User: What chemical problem does this site on the antirepressor protein pose for a minibinder?

Target sequence: MAPDQQQVLLIEGYNALAAKVKRLEEEYPIMPRQNQQLNRFRLFRIIDVLGGKDSNAYKNKHVRAKVQRAFAKDYKEFFEVDIYANTPRGSYKKALGFISDWLPSFEVGAEIRELNKKEI

Starting binder sequence: QKMLTIAEVYARASGAELQQIKSIYGERAYRRAERRIRAQGPQISEDEADNILYEVQLEAEEELQ

Folding the sequences together gives this model.
């Protein structure tokens, strides 16, 4: 085998191994620091969905718990995980987007809006 | 909803989140979460465990201010 053909095969082998290593790393759980960041984003997103810390919906513990449970269910179903810490490492940016864009069901959203109305 | 024994809570997602709470917010927050989970009885739903962990984290974040 000529030397330049040997270099091509070595480069191709290296690239295949590197791609396999990358796929394995992306399936590994997020790092503890990443999980900490996602946890804080989840905390604050749920506050925002309820209308902020001063909102009637946030102050209502039952509605707040209902929203948190709905979020947990939707997140865990979407990422196919039983625990937040098992979010795939390659999915970290997708997890940020999911949290940022998450809204409760229409029914729960209507309940939030009704509580947050400033009327008698 | 899925019911978990206390041993299962420590072995699953809630156990990992409990250690994260201890790491971020300290021993006091960790013990608060543990007490509330144990107070639910010999079994707890996954949803209720998650909600307790969420509520303890809210309280701990406010205490950091």
């Amino acid at each position: 085998m000529a030397p330049d053909q040997q270099q091509v095969l070595l480069i191709e082998g290296y690239n295949a191994l590197a791609a396999k290593v990358k796929r394995l790393e992306e399936e590994y759980p997020i790092m503890p620091r990443q999980n900490q960041q996602l946890n804080r984003f989840r905390l604050f997103r749920i506050i925002d969905v309820l209308g902020g810390k001063d909102s009637n919906a946030y102050k209502n513990k039952h509605v707040r718990a209902k929203v948190q449970r709905a979020f947990a269910k939707d997140y865990k179903e979407f990422f196919e995980v039983d625990i937040y810490a098992n979010t795939p490492r390659g999915s970290y940016k997708k997890a940020l987007g999911f949290i940022s864009d998450w809204l409760p069901s229409f029914e729960v959203g209507a309940e939030i809006r009704e509580l947050n109305k400033k009327e008698i | 909803q899925k019911m978990l024994t206390i041993a299962e809570v420590y072995a699953r997602a809630s156990g990992a989140e409990l250690q994260q709470i201890k790491s971020i917010y300290g021993e006091r927050a960790y013990r608060r979460a543990e007490r509330r989970i144990r107070a639910q009885g010999p079994q707890i739903s996954e949803d209720e465990a998650d909600n307790i962990l969420y509520e303890v984290q809210l309280e701990a974040e406010e205490e950091l201010q």

Advisor: The binder must cover a greasy, mostly helical patch while accommodating the charges around it. The target's Leu43, Phe44, Ile46 and Ile47 lie among its basic Arg40, Arg42, Lys53, Arg64 and Arg69. The starting binder approaches mainly with helices 2 and 4. All structures and outcomes here come from computation, with nothing measured in an assay.

User: What happens to binding when the starting binder carries Glu62Thr?

Advisor: Predicted binding deteriorates sharply. Glu62, in helix 4, forms a salt bridge with the target's Lys53, whereas the short, neutral threonine only rests against it. Binder contacts with the target's Arg69, Gln68 and Leu43 also disappear, so the damage may reach beyond one charge pair.

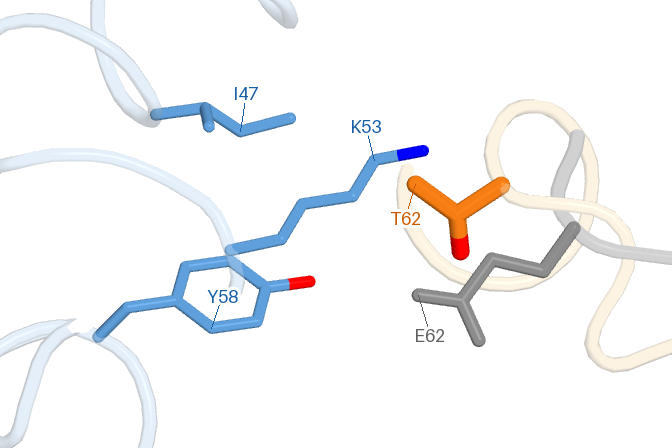
Glu62Thr near the target's Ile47, Lys53 and Tyr58, with the old side chain gray, the new one orange and target residues blue. Only one of the repeated predictions is pictured each time, with dashes for its possible hydrogen bonds; the text follows the consensus of the predictions, so the two can differ.

User: What affinity change is expected with Ala16Met, Tyr54Ala and Glu61Trp?

Advisor: A large predicted decrease from the start. No reliable complex emerges, so only the old contacts offer clues. Tyr54 lies against the target's Leu43, Ile46, Arg64 and Gln68, and Glu61 pairs with its Arg40. Removing the ring plausibly leaves a hollow, but either bulky newcomer could also be responsible.

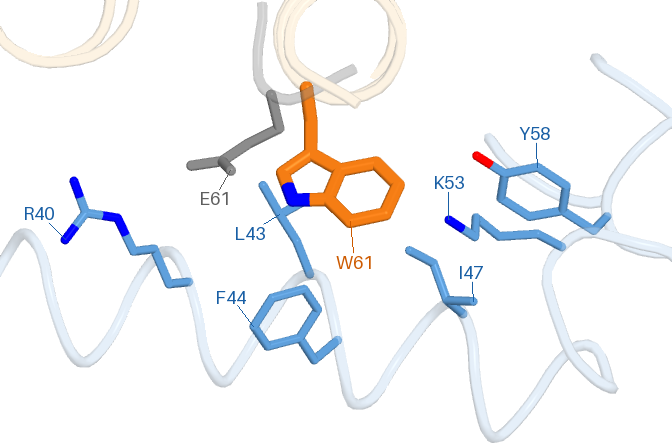
Glu61Trp with the target's Arg40, Leu43, Phe44 and Ile47.

User: Would you expect Gln20Ala to loosen the binder's hold?

Advisor: No, the modelled hold tightens, making this the best design so far. Gln20, in helix 2, hydrogen-bonds to the backbone of the target's Pro32 and leans on its Gln36, while alanine merely grazes that area. The binder's Ile24 now reaches the target's Arg40, and its Glu61 reaches Phe44, so a smaller side chain may let the helices settle better. The gain comes despite losing Glu62's salt bridge.

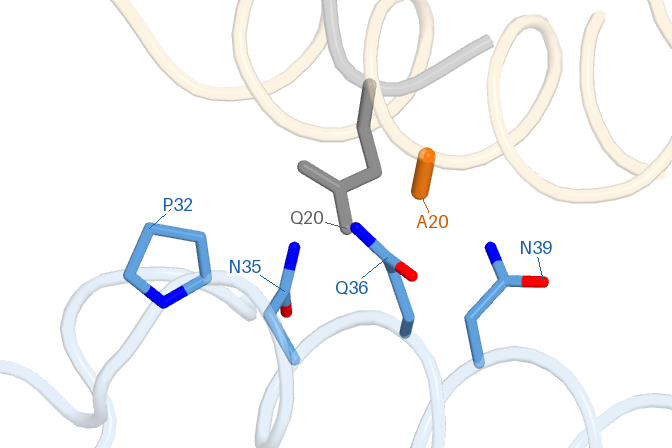
Gln20Ala beside the target's Pro32, Asn35, Gln36 and Asn39.

User: Evaluate adding Glu17Tyr, Asp50Glu and Leu58Tyr.

Advisor: Computed affinity falls steeply against the best design so far. Glu17, in helix 2, hydrogen-bonds to the target's Asn35 and Asn39 and pairs with its Arg42; tyrosine just touches Asn39. At binder position 58, tyrosine loses leucine's packing against the target's Leu43 and Arg64. Position 50 keeps its salt bridge to the target's Lys76, making the other two changes likelier causes.

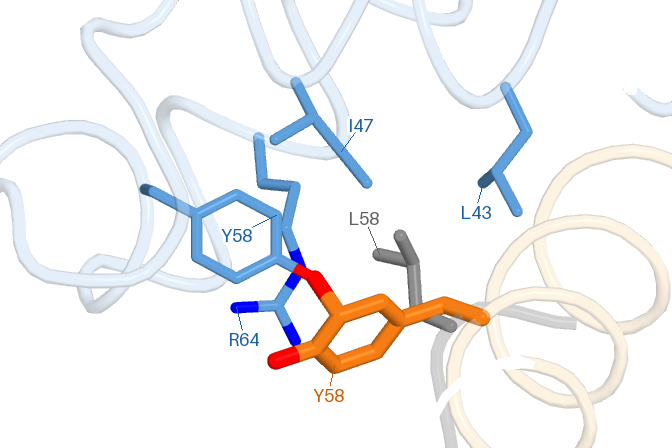
Leu58Tyr among the target's Leu43, Ile47, Tyr58 and Arg64.

User: How does binding respond to Glu46Asp with Glu55His?

Advisor: It probably deteriorates, so Gln20Ala alone stays ahead. Glu46 has little contact to lose. Histidine at 55, however, trades a salt bridge with the target's Arg64 for contact with its Ala65, and the binder's Tyr54 also leaves Arg64. That suggests this arginine favors an acidic partner.

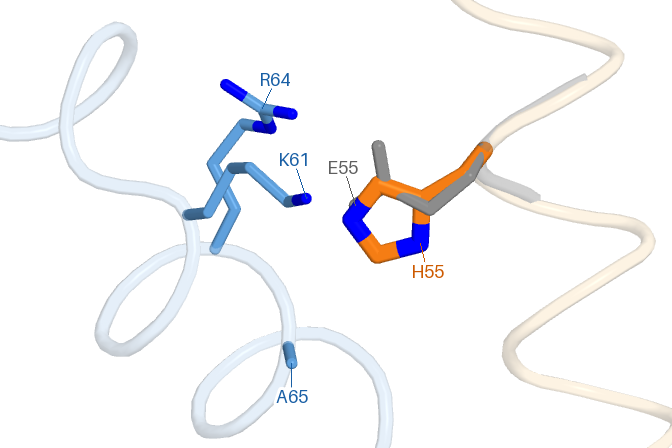
Glu55His near the target's Lys61, Arg64 and Ala65.

User: What is the expected affinity change for Asp47Thr with Tyr54Phe?

Advisor: A predicted increase, and both join Gln20Ala in the best design so far. In helix 4, Thr47 settles against the target's Arg69, which aspartate only brushes. Phe54 keeps tyrosine's partners, the target's Leu43, Ile46, Arg64 and Gln68. Shedding a hydroxyl may suit this greasy spot, though the two changes cannot be credited separately.

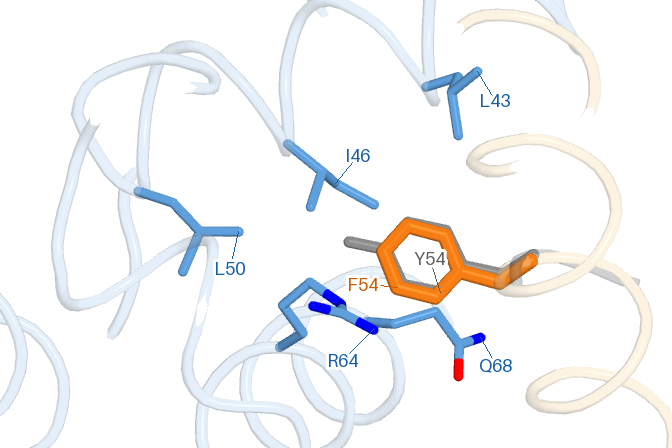
Tyr54Phe among the target's Leu43, Ile46, Leu50, Arg64 and Gln68.

User: Would Tyr25Pro, Glu61Arg and Glu62Met loosen the hold?

Advisor: Yes, the predicted hold loosens greatly, leaving no dependable bound arrangement. Proline could disrupt helix 2, arginine puts a positive charge where Glu61 pairs with the target's Arg40, and methionine cannot reproduce Glu62's hydrogen bond to the target's Tyr58. Any of these could contribute.

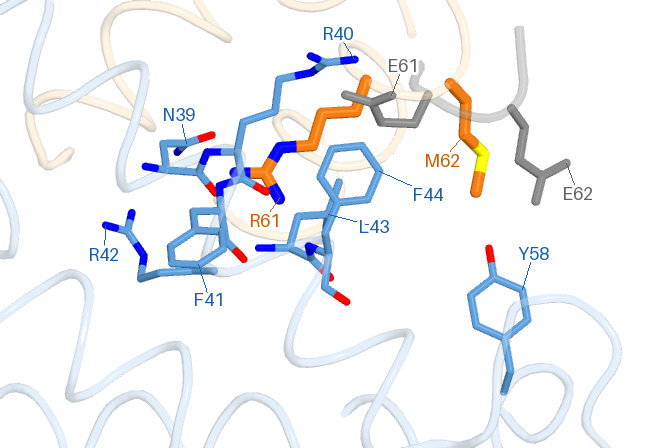
Glu62Met and Glu61Arg, overlaid on the earlier design's pose, near the target's Arg40, Leu43, Phe44 and Tyr58.

User: Evaluate the effect of Glu61Leu on affinity.

Advisor: There is no discernible predicted effect, and the change is not kept. Leucine gives up the salt bridge but still lies against the target's Arg40 and Phe44. The binder shifts, with its Tyr25 gaining a hydrogen bond to the target's Asn39 as its Glu17 loses one. Packing and readjustment apparently can replace the charge at 61.

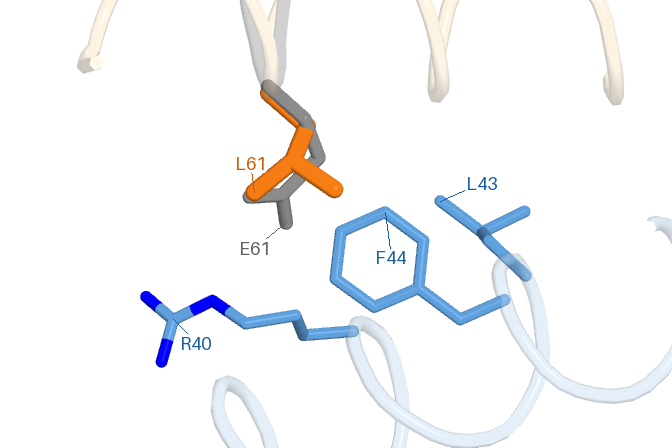
Glu61Leu by the target's Arg40, Leu43 and Phe44, with the old binder superposed on the new pose.

User: What happens to binding with Ile24Arg, Glu46Asp and Glu61Lys?

Advisor: It probably deteriorates severely against the best design so far. Ile24, in helix 2, nestles against the target's Gln36, Asn39 and Arg40; arginine brings a like charge up to Arg40. The binder's new Lys61 loses the salt bridge and sits near the target's Lys53. With position 46 still peripheral, repulsion is a reasonable inference.

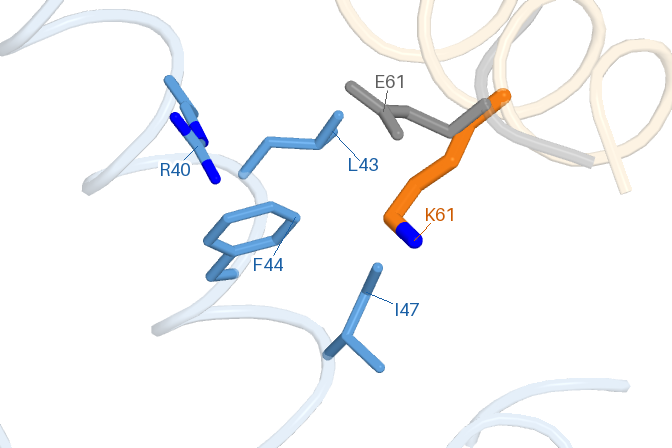
Glu61Lys near the target's Arg40, Leu43, Phe44 and Ile47.

User: What affinity change is expected for Ala13Phe?

Advisor: None to speak of in the prediction, so alanine stays. Both side chains, in helix 2, touch the target's loop residue Ile83, and the ring finds no further partner. The binder's Glu17 swaps hydrogen bonds to the target's Asn35 and Asn39 for one to the backbone of its Ala85.

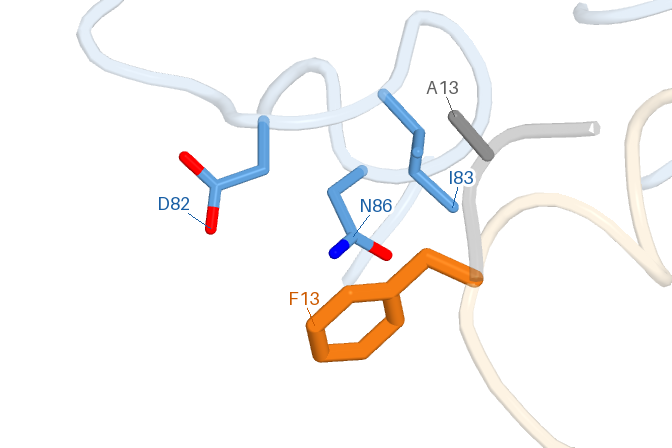
Ala13Phe beside the target's Asp82, Ile83 and Asn86.

User: Would Gln40Ala, Asp50Met and Asn51Asp loosen the hold?

Advisor: No, it is predicted to tighten, and all three enter the best design so far. Asn51 only skims the target, whereas Asp51 hydrogen-bonds to its Gln68 and forms a salt bridge with its Arg69. That may outweigh Met50 giving up the bridge to the target's Lys76. Binder position 40, in helix 3, makes no lasting contact either way. Asp51 is the plausible contributor, though it is not isolated here.

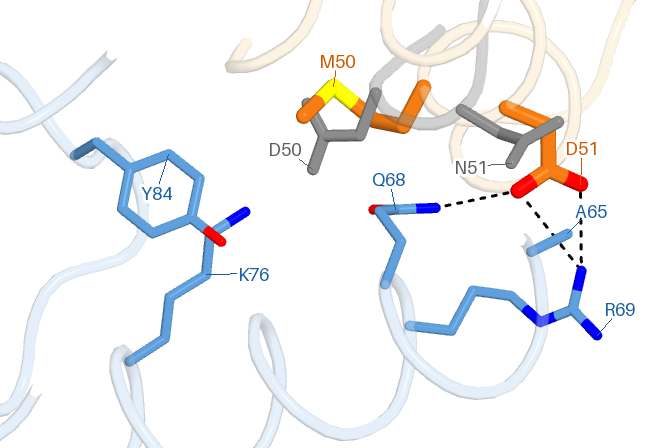
Asn51Asp and Asp50Met with the target's Ala65, Gln68, Arg69, Lys76 and Tyr84.

User: Evaluate Ala13Phe, Glu17Ala and Asp51Asn together.

Advisor: Modelled affinity decreases from that new best. Phe13 finds no stable partner, and Ala17 loses glutamate's contacts with the target's Asn39, Arg42 and Tyr84. Asn51 hydrogen-bonds to the target's Gln68, Arg64 and Lys61 backbone but no longer pairs with Arg69. Neutral hydrogen bonds seemingly do not make up for two lost salt bridges.

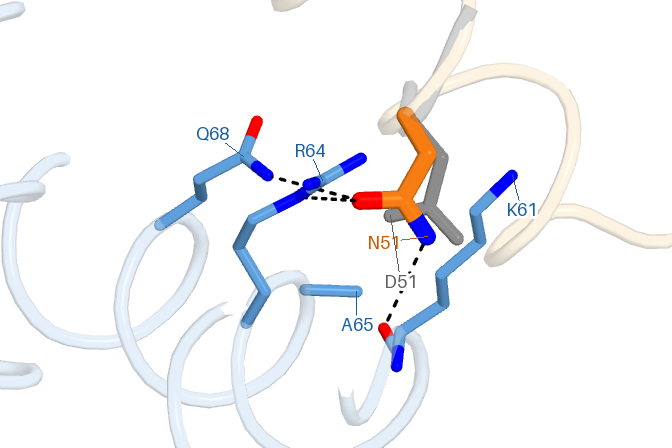
Asp51Asn near the target's Lys61, Arg64, Ala65 and Gln68, with the old binder superposed on the new pose.

User: How does binding fare with Ala13Ile, Glu55Leu and Glu62Ile?

Advisor: It probably deteriorates a great deal. The salt bridges from Glu55 and Glu62 to the target's Arg64 and Lys53 vanish, and the three new side chains make little or no contact. The binder also shifts, pulling its Glu17 from the target's Asn39 and Arg42. Greasy residues appear to be poor substitutes along this charged border.

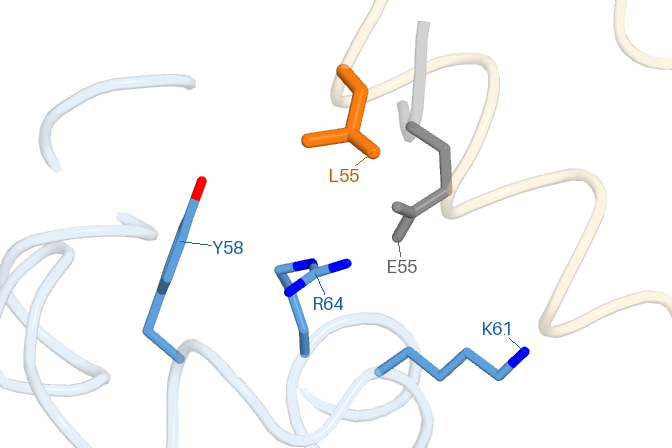
Glu55Leu near the target's Tyr58, Lys61 and Arg64.

User: What is expected of affinity with Glu55Asp, Leu58Val and Glu62Asn?

Advisor: A predicted decrease. Asp55 keeps the bridge to the target's Arg64, but Val58 only grazes the target's Leu43, Ile47 and Tyr58, which leucine packs against, and Asn62 cannot form a salt bridge with its Lys53. The binder again shifts, losing Glu17's polar contacts. All three side chains are shorter, so reach may matter alongside charge.

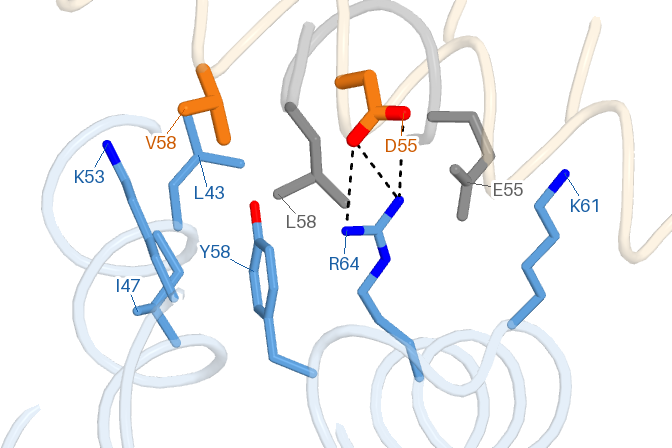
Leu58Val and Glu55Asp with the target's Leu43, Ile47, Tyr58, Lys61 and Arg64.

User: Would Glu17Met with Gln57Arg loosen the hold?

Advisor: Yes, the computed hold loosens drastically, with no trustworthy placement for the binder. Glu17 and Gln57, from helices 2 and 4, both hydrogen-bond to the target's Asn39. Methionine also forfeits the pairing with the target's Arg42, while arginine adds positive charge to a basic surface. Either change may be responsible.

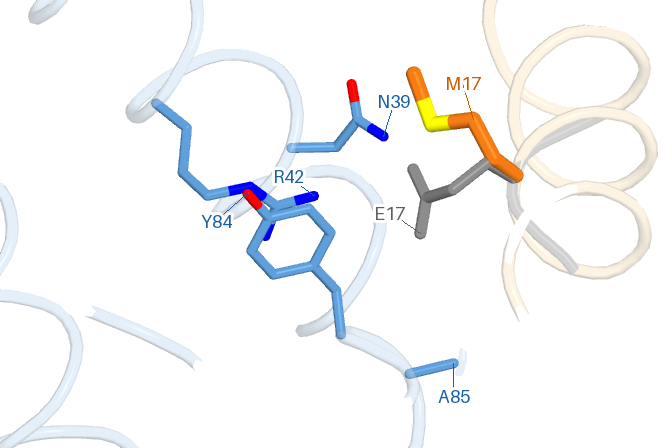
Glu17Met, overlaid on the earlier design's pose, near the target's Asn39, Arg42, Tyr84 and Ala85.

User: Evaluate Ala16Val, Ala20Met and Asp51Pro.

Advisor: Predicted affinity drops heavily. Val16 remains marginal, and Met20 adds packing against the target's Asn35, Gln36 and Asn39. Pro51, however, loses the bonds to the target's Gln68 and Arg69 and may distort helix 4, where Thr47, Leu58 and Glu62 also lose contacts. Restoring bulk at 20 could be a cost too.

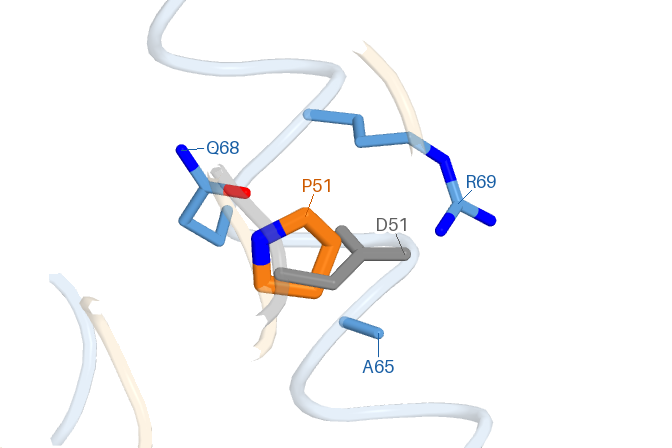
Asp51Pro beside the target's Ala65, Gln68 and Arg69.

User: What happens to binding with Gln57Asn and Glu61Lys?

Advisor: It probably deteriorates sharply, and no credible complex is predicted. Asparagine may be too short to keep Gln57's contacts with the target's Asn39 and Leu43, while lysine reverses the charge facing its Arg40. Every mutant with a basic residue at binder position 61 fares much worse, though each carries other changes.

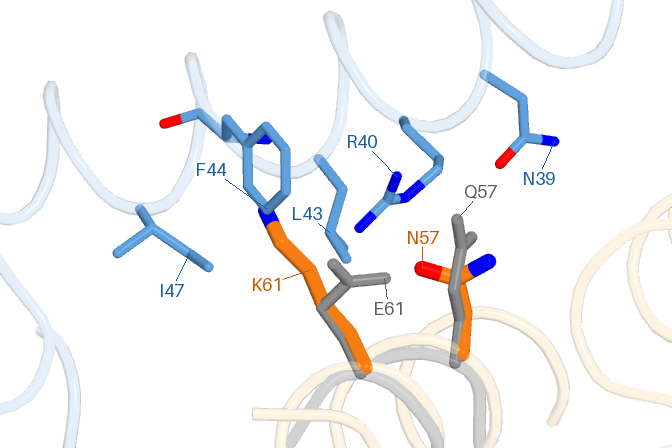
Glu61Lys and Gln57Asn, overlaid on the earlier design's pose, near the target's Asn39, Arg40, Leu43 and Phe44.

User: Which design comes out best overall?

Advisor: The one carrying Gln20Ala, Gln40Ala, Asp47Thr, Asp50Met, Asn51Asp and Tyr54Phe. It is predicted to bind far better than the start, with a confidently modelled interface.

Final binder sequence: QKMLTIAEVYARASGAELQAIKSIYGERAYRRAERRIRAAGPQISETEAMDILFEVQLEAEEELQ

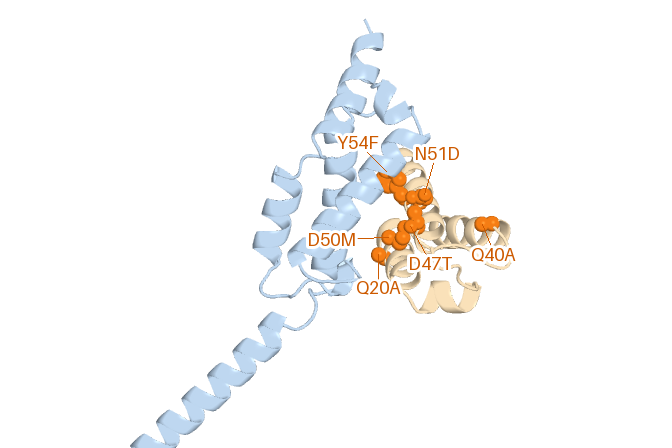
The whole final complex, with the target pale blue, the binder pale orange and side chains that differ from the start as orange spheres.

User: What does this target want from a binder?

Advisor: The predictions favor a hydrophobic center with acidic edges. On helix 4, the binder's Phe54 and Leu58 cover the target's Leu43, Ile46 and Ile47. Around them, the favored design pairs its Glu17 with the target's Arg42, Asp51 with Arg69, Glu55 with Arg64 and Glu62 with Lys53. Binder position 61 accepts glutamate or leucine against the target's Arg40 and Phe44. The binder's Gln57 supplies a hydrogen bond to Asn39, its Ile24 and Thr47 add packing, and position 20 does best small.

The predictions disfavor basic residues at binder positions 24, 57 and 61, prolines in the contacting helices, shrinking the central side chains, and removing the acids at 17, 51, 55 and 62. Most of those warnings rest on combined changes, so they are firmer as a pattern than for any one position.